Recognition of a DUF2917 domain by a helical minibinder

A protein surface built from strands and loops confronts a helical binder with a mixed chemical problem. Nonpolar side chains must be covered closely, while charges and backbone groups that lose their water need new partners. Here that surface belongs to a DUF2917 domain-containing protein from Roseateles sp., and the binder has 83 residues.

The target sequence, possibly one domain of the protein: MVLPTDGRPIELRLKRPVRLRVFGGRAWITRAGWPDDHWLEPGQTLDLPAPPGWYGWRLVVSGEGASLVTLKAETLD

The starting binder: DDEKEIKNNLNKLEKEYDDDNIKEAKKYFKEALKALKQGKSSAEIRILIKTGLDYLLEAMRAGIESSSLYEVFRLARRIIQAL

Folding the sequences together gives this model.
Amino acid sequence: MVLPTDGRPIELRLKRPVRLRVFGGRAWITRAGWPDDHWLEPGQTLDLPAPPGWYGWRLVVSGEGASLVTLKAETLD
Amino acid sequence: DDEKEIKNNLNKLEKEYDDDNIKEAKKYFKEALKALKQGKSSAEIRILIKTGLDYLLEAMRAGIESSSLYEVFRLARRIIQAL
């Protein structure tokens, strides 16, 4: 998916284990209500295990860069 | 100055929108910036910033669309990266 170019954060709900990968720029990824956050550089990945409950992971993502920032989610398994 | 810009944008939001989430976000960001000046732990500062951001997200879910809100989010990301 293409992240908003104005830096507007988006919310993602993930209910399965995924590998996130960033292209074109940097992405800031965090989980709502959790203190952890991740900056991913172009080509870097973040592996998210199976979420702990029926809610799934509630992620907040925003992009940064001069180019279009793309986030891809690959199913783990 | 990222701290000054966060305050300015939150003040703009509060003037433009009568929204409880924006008021709560401003409260938590003020506490986070105070904790930075006081040299509090990175963990405490991060929690305060993330709480403020969670309130801004609720304002967005309620329909608020504002460049000032997006700028606060961007500046908060930079502060967290520097912790």
């Amino acid at each position: 998916m293409v992240l908003p170019t104005d830096g507007r954060p988006i919310e993602l709900r993930l209910k399965r284990p995924v590998r996130l990968r960033v292209f074109g720029g940097r992405a800031w990824i965090t989980r709502a209500g959790w203190p952890d956050d991740h900056w991913l550089e172009p080509g870097q990945t973040l592996d998210l295990p199976a979420p702990p409950g029926w809610y799934g992971w509630r992620l907040v993502v925003s992009g940064e860069g001069a180019s279009l920032v793309t986030l891809k989610a690959e199913t783990l398994d | 100055d990222d701290e000054k810009e966060i305050k300015n944008n939150l003040n703009k939001l509060e003037k433009e929108y009568d929204d409880d989430n924006i008021k709560e976000a401003k409260k938590y960001f003020k506490e986070a910036l105070k904790a930075l000046k006081q040299g509090k732990s990175s963990a405490e500062i991060r929690i305060l910033i993330k709480t403020g951001l969670d309130y801004l997200l609720e304002a967005m879910r309620a329909g608020i669309e504002s460049s000032s809100l997006y700028e606060v989010f961007r500046l908060a990301r930079r502060i967290i990266q520097a912790l």

All structures and changes in binding described here are computed predictions, not measurements. Each candidate adds mutations to the running best, initially the starting binder, and they are carried forward only if it improves on that design.

Candidate 1. In silico, the affinity of the K50R/L57F/Y70F variant declines relative to the running best. The mutations swap a cation and enlarge a nonpolar side chain on helix 3, and remove a hydroxyl on helix 4. Neither design can be placed reliably on the target, so contacts offer no explanation.

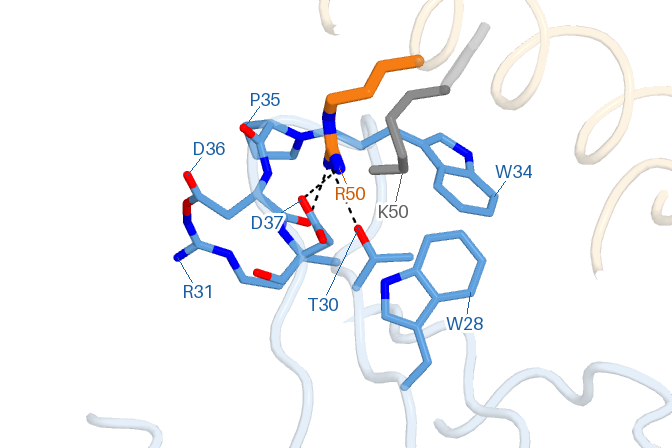
K50R near target Trp28, Thr30 and Trp34, with the old side chain gray, the new one orange and target residues blue. Throughout, dashed lines are the polar contacts of just the one model drawn; the description keeps to bonds found in a majority of the models.

Candidate 2. After F73Y/R74K, the binder is predicted to show a large gain in affinity, and a defined complex emerges. On helix 4, Tyr73 lies against target Pro9, Trp28, Val60 and Ser62 and hydrogen bonds to that serine. Binder Lys74 rests on target Gly7 and bonds to the backbone of Asp6. Tyrosine seems suited to a nonpolar patch with a polar rim, although the mutations share the credit. Both are kept.

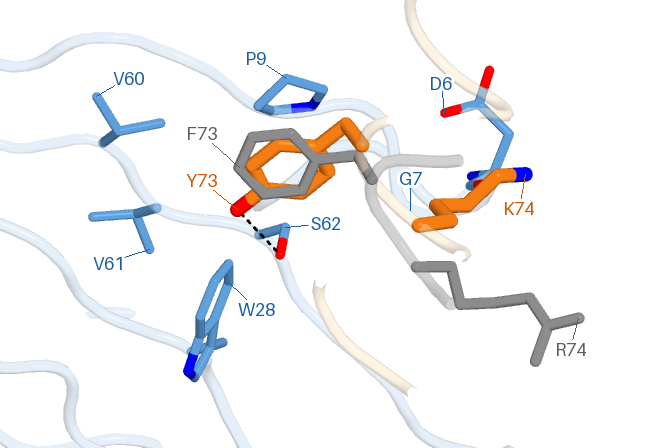
F73Y and R74K with target Asp6, Gly7, Pro9, Trp28 and Ser62.

Candidate 3. With K50R/E58S, the binder is expected to grip the target less well. On helix 3, Arg50 keeps the lysine's bond to the backbone of target Trp34 and adds bonds to Thr30 and the Arg31 backbone. Binder Ser58, however, gives up the glutamate's salt bridge to target Arg58, a loss that may outweigh those additions.

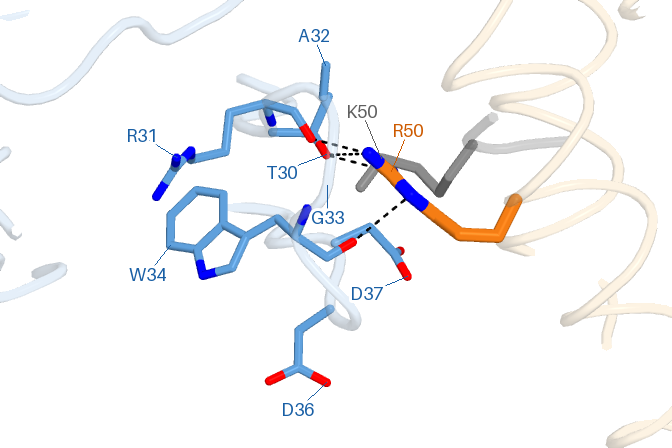
K50R with target Thr30, Arg31 and Trp34.

Candidate 4. The computed affinity of the Y73L/K74Y variant falls far below the running best. Both recently acquired side chains are replaced, and no dependable binding arrangement remains. Leucine lacks the ring and hydroxyl that met target Trp28 and Ser62, while tyrosine may fit poorly where lysine reached the Asp6 backbone.

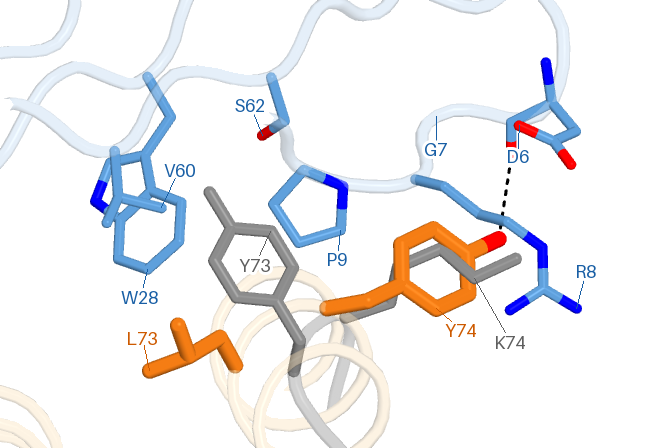
Y73L and K74Y with target Asp6, Gly7, Trp28 and Ser62.

Candidate 5. After L53I/E58Y/K74A, the binder shows a predicted loss in affinity. Ile53 meets target Trp28 as leucine did. Binder Tyr58 trades the salt bridge for contact with target Ala32, and binder Ala74 lets go of the target's Asp6 and Gly7. The lost polar links plausibly cost more than new contacts nearby repay.

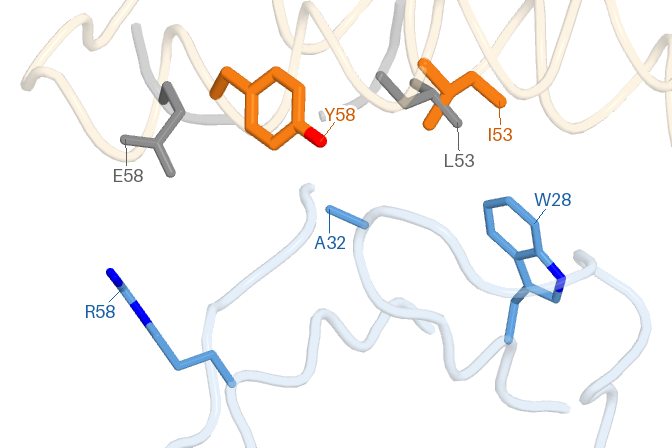
E58Y and L53I with target Trp28, Ala32 and Arg58.

Candidate 6. With E58L/Q81F, the modelled grip weakens. Leu58 cannot pair with target Arg58, and Phe81 on helix 4 stays against target Trp39 but forfeits the glutamine's hydrogen bond to Arg26. Binder Tyr73 and Lys74 lose their hydrogen bonds too. Nonpolar groups appear to be poor substitutes opposite these arginines.

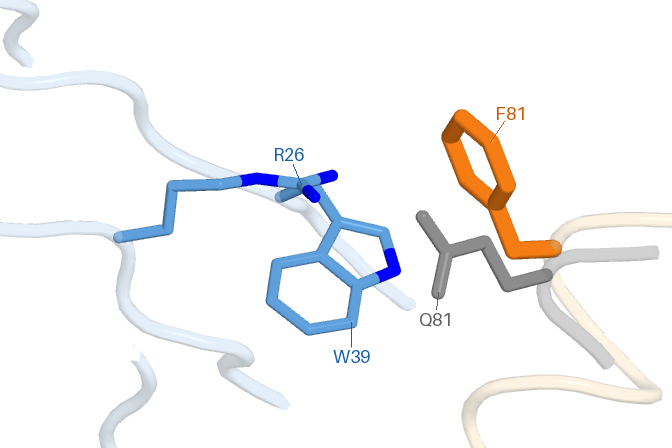
Q81F with target Arg26 and Trp39.

Candidate 7. In silico, the E58R/Y73F variant's affinity drops below the running best. Phe73 preserves the ring's packing but cannot hydrogen bond to target Ser62, and charge reversal at binder position 58 abolishes the salt bridge. Binder Asp54 and Lys74 also lose bonds to the target backbone. The complex remains defined, so the tyrosine hydroxyl is not essential for positioning.

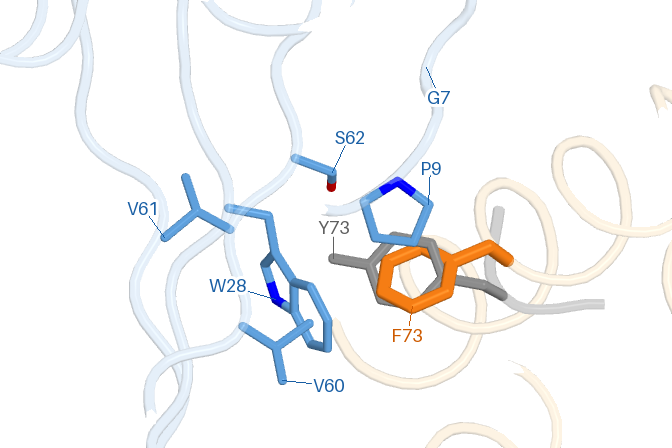
Y73F with target Pro9, Trp28, Val60 and Ser62.

Candidate 8. After L57V/Q81E, the binder is expected to gain affinity over the running best. The smaller Val57 still touches target Val60. Binder Glu81 remains against target Trp39 and turns the hydrogen bond with Arg26 into a salt bridge. Adding a complementary charge with little change of shape is a plausible cause, though valine may contribute. Both mutations are carried forward.

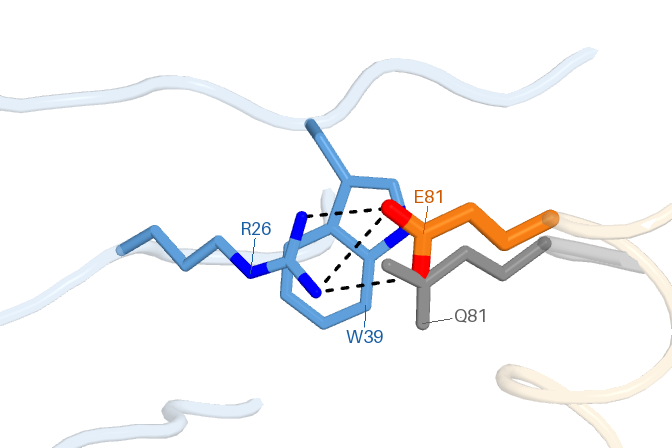
Q81E with target Arg26 and Trp39.

Candidate 9. With L53Q/Y70W, the binder is predicted to hold the target far more weakly. Polar Gln53 only grazes target Trp28, which leucine covered. Binder Trp70 extends the tyrosine's contact with target Arg8 to Pro9, but binder Lys74 slips off target Gly7. Poorer cover of the target's ring and added bulk at position 70 are both possible causes.

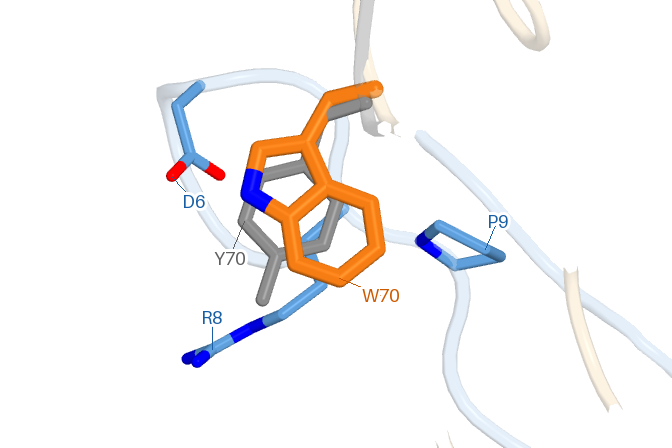
Y70W with target Asp6, Arg8 and Pro9.

Candidate 10. The modelled affinity of the D54A/Y73I/I80L variant declines steeply, and its placement becomes uncertain. Previously, binder Asp54 bonded to the backbone of target Gly33, while binder Tyr73 and Ile80 both met target Trp28. Disturbing a loop contact and the nonpolar packing together leaves the blame unassigned.

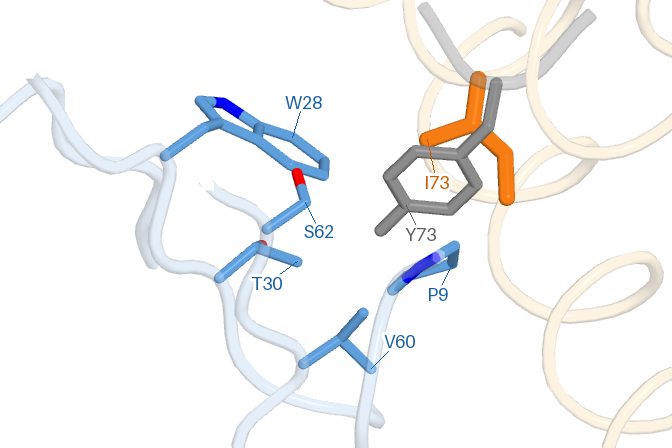
Y73I with target Pro9, Trp28, Val60 and Ser62.

Candidate 11. After I47L/Y73A, a large loss in affinity is predicted, with no trustworthy complex. Binder Ile47 had no lasting contact with the target, so the likelier cause is removal of the tyrosine ring from the patch around target Pro9 and Trp28.

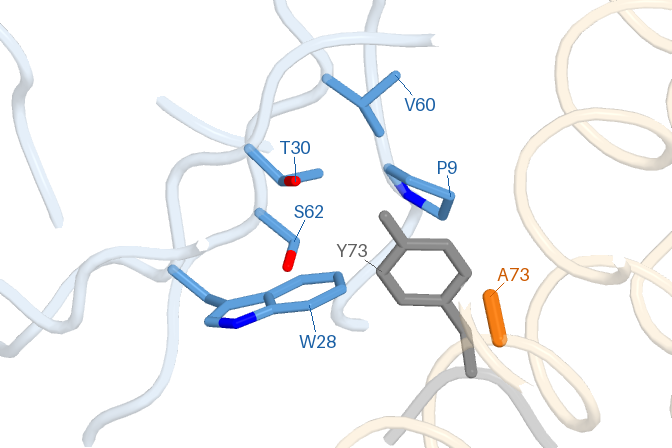
Y73A with target Pro9, Trp28, Val60 and Ser62.

Candidate 12. With R46K/E81P, the computed grip is much worse. Lys46 retains the charge of binder Arg46 but not its salt bridge to target Asp37, perhaps for lack of reach. Binder Pro81 still touches target Trp39, but cannot pair with Arg26 and may distort helix 4. The bridge from binder Glu58 also disappears, and a new one between binder Arg78 and target Glu64 does not compensate.

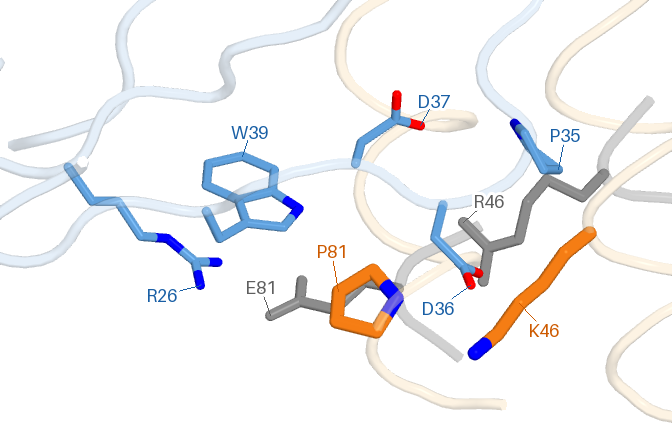
R46K and E81P with target Arg26, Pro35, Asp37 and Trp39.

Candidate 13. In silico, the L53F/V57A/R61L variant's affinity falls sharply. Phe53 maintains contact with target Trp28, but binder Ala57 scarcely reaches target Val60. Binder Leu61 loses the arginine's salt bridge to target Glu11 and most of its packing. These losses on helix 3 seem to exceed any relief from removing a positive charge beside target Arg58.

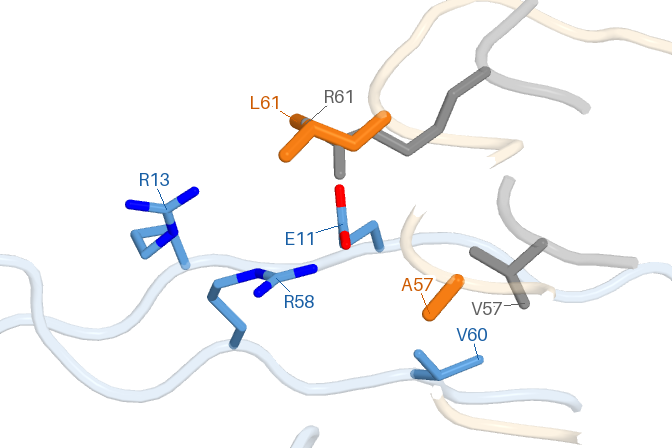
R61L and V57A with target Glu11, Arg13, Arg58 and Val60.

Candidate 14. After A35L/K40G/L53V, the binder shows a computed gain in affinity. Val53 sits against target Trp28 as leucine did, while binder positions 35, in helix 2, and 40, in a loop, make no persistent target contact before or after. The contacts do not explain the gain, which might arise within the binder's own fold. All three mutations join the running best.

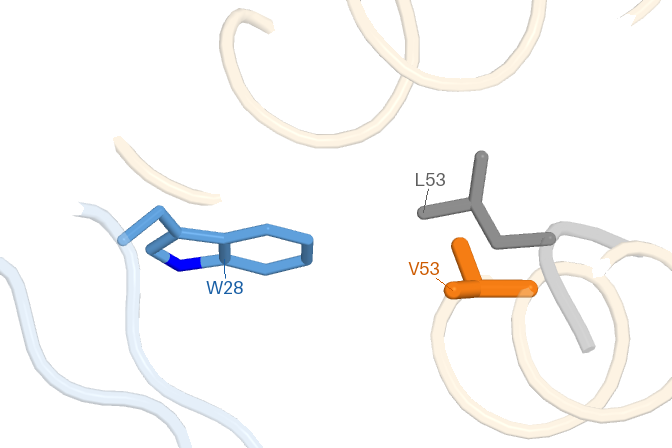
L53V with target Trp28.

Candidate 15. With R46F/E58S/R77Q, the binder is expected to grip far less well, and its position is no longer clear. Arg77 on helix 4 had lain against target Trp28 and Trp39, bonded to Ser62 and the Gly63 backbone, and paired with Glu64. Shorter, neutral glutamine is unlikely to do all this, but the salt bridges from binder positions 46 and 58 are removed as well.

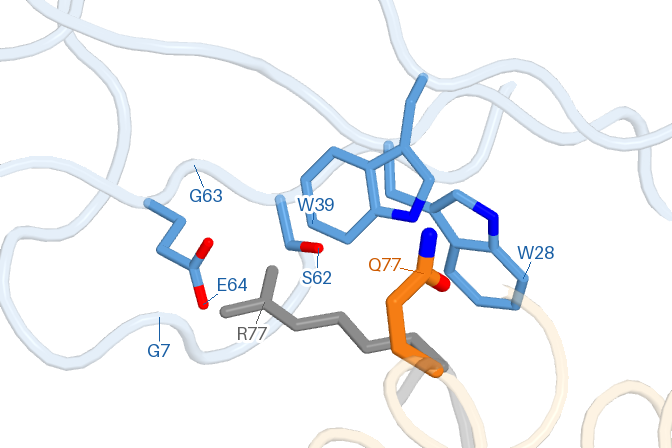
R77Q, overlaid on the earlier design's pose, with target Trp28, Trp39, Ser62 and Glu64.

Candidate 16. The predicted affinity of the D54E/Y73V variant lies far below the running best. Glu54 preserves the bond to the backbone of target Gly33 and adds contact with Ala32. Binder Val73 touches only target Pro9, abandoning Trp28 and Ser62, and binder Lys74 loses its backbone bond. The missing ring is the more probable cause.

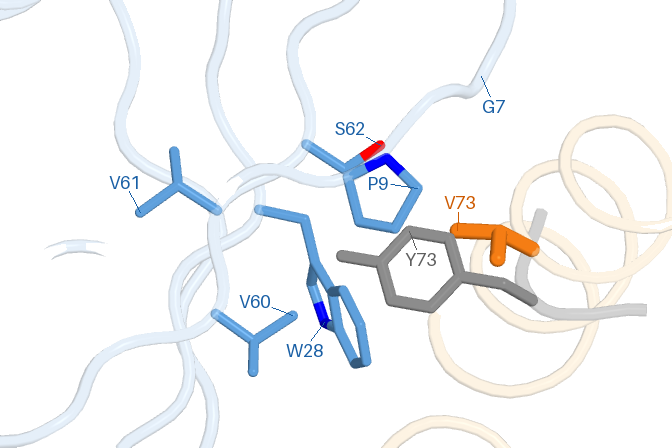
Y73V with target Pro9, Trp28 and Ser62.

Candidate 17. After Y73W/I80F, the binder is modelled to lose much affinity. Trp73 still covers target Pro9 and Trp28 and bonds to Ser62, but binder Phe80 meets target Asp37 in place of Trp28. The salt bridges from binder Arg46 and Glu58 vanish, suggesting that one or both larger rings disturb the seating of helix 3.

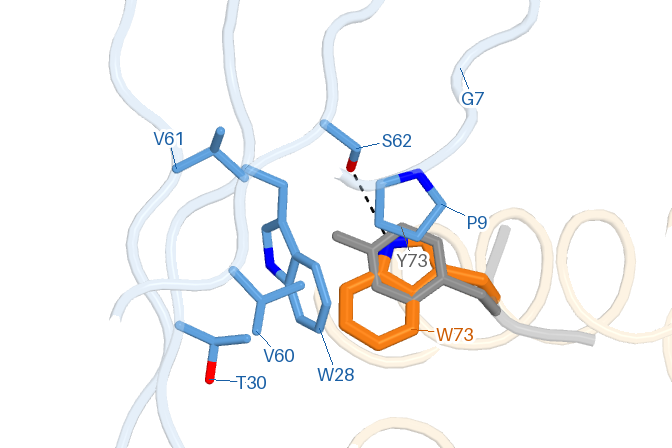
Y73W with target Pro9, Trp28, Val60 and Ser62.

Candidate 18. With M60V/R77W, the predicted hold is far weaker, and no convincing complex forms. Valine is shorter than binder Met60, which reached target Pro9. Tryptophan offers a flat surface, as arginine does, but no charge for target Glu64 or the nearby aromatic rings. Either change could be responsible.

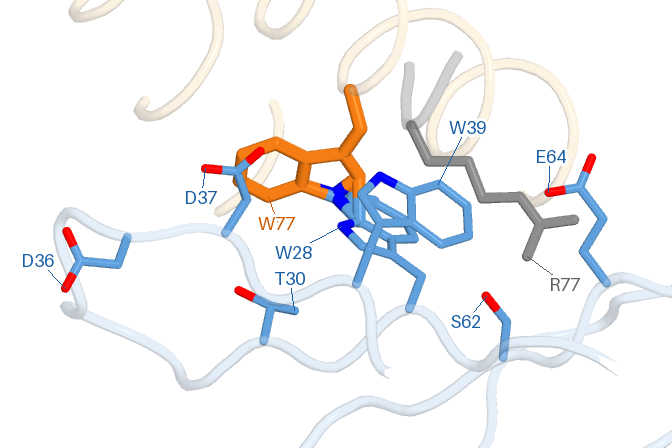
R77W with target Trp28, Trp39, Ser62 and Glu64.

Candidate 19. In silico, the D54S/E81A variant's affinity declines greatly, leaving its orientation unresolved. The mutations remove the carboxylates that engaged the target's Gly33 backbone and Arg26. Serine may be too short to replace the first, and alanine cannot form the salt bridge of the second.

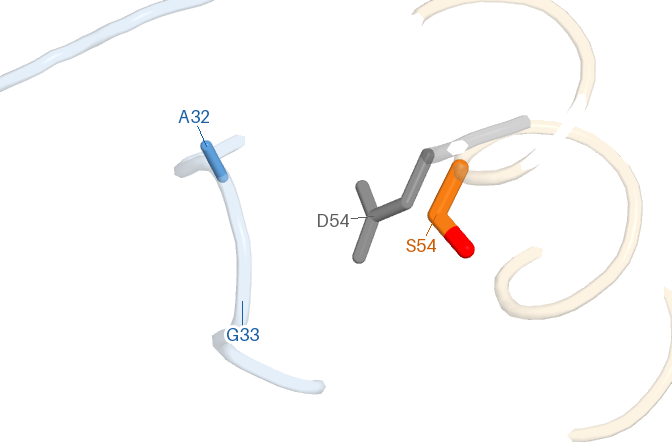
D54S with target Ala32 and Gly33.

The best design overall is candidate 14, which carries A35L/K40G/L53V/L57V/F73Y/R74K/Q81E. It has a confidently modelled interface and is predicted to bind far better than the starting binder.

Its sequence: DDEKEIKNNLNKLEKEYDDDNIKEAKKYFKEALKLLKQGGSSAEIRILIKTGVDYLVEAMRAGIESSSLYEVYKLARRIIEAL

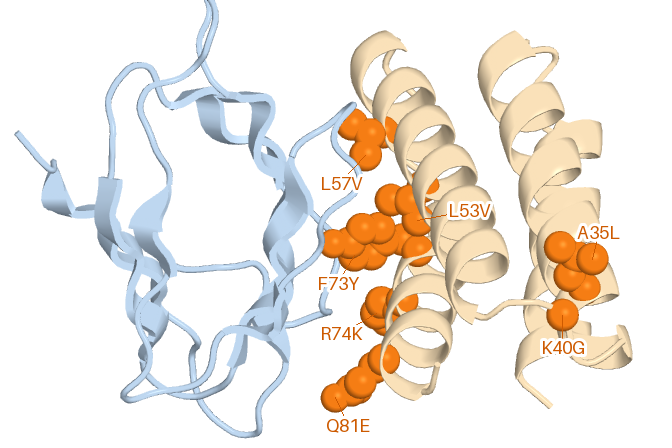
The final complex, with the target pale blue, the binder pale orange and side chains that differ from the start as orange spheres.

The predictions favor a binder whose helices 3 and 4 cover the target's nonpolar patch at Pro9, Trp28 and Val60. At the center are binder Tyr73, offering a ring to that patch and a hydroxyl to target Ser62, and binder Arg77, combining contact with target Trp28 and Trp39 with a charge for Glu64. Moderately sized nonpolar side chains complete the cover: binder Val53, Val57, Met60 and Ile80. Binder Tyr70 rests on target Arg8.

Around this center, the predictions favor matched charges, with binder Arg46, Glu58, Arg61 and Glu81 facing target Asp37, Arg58, Glu11 and Arg26, respectively. Binder Lys50, Asp54 and Lys74 supply hydrogen bonds to the backbone of the target's loops. Because every candidate combines mutations, the worth of each position remains an inference. On that basis, the changes to avoid are an aliphatic residue at binder position 73, replacement of Arg77, removal of the surrounding salt bridges, and larger rings at positions 73 and 80 together.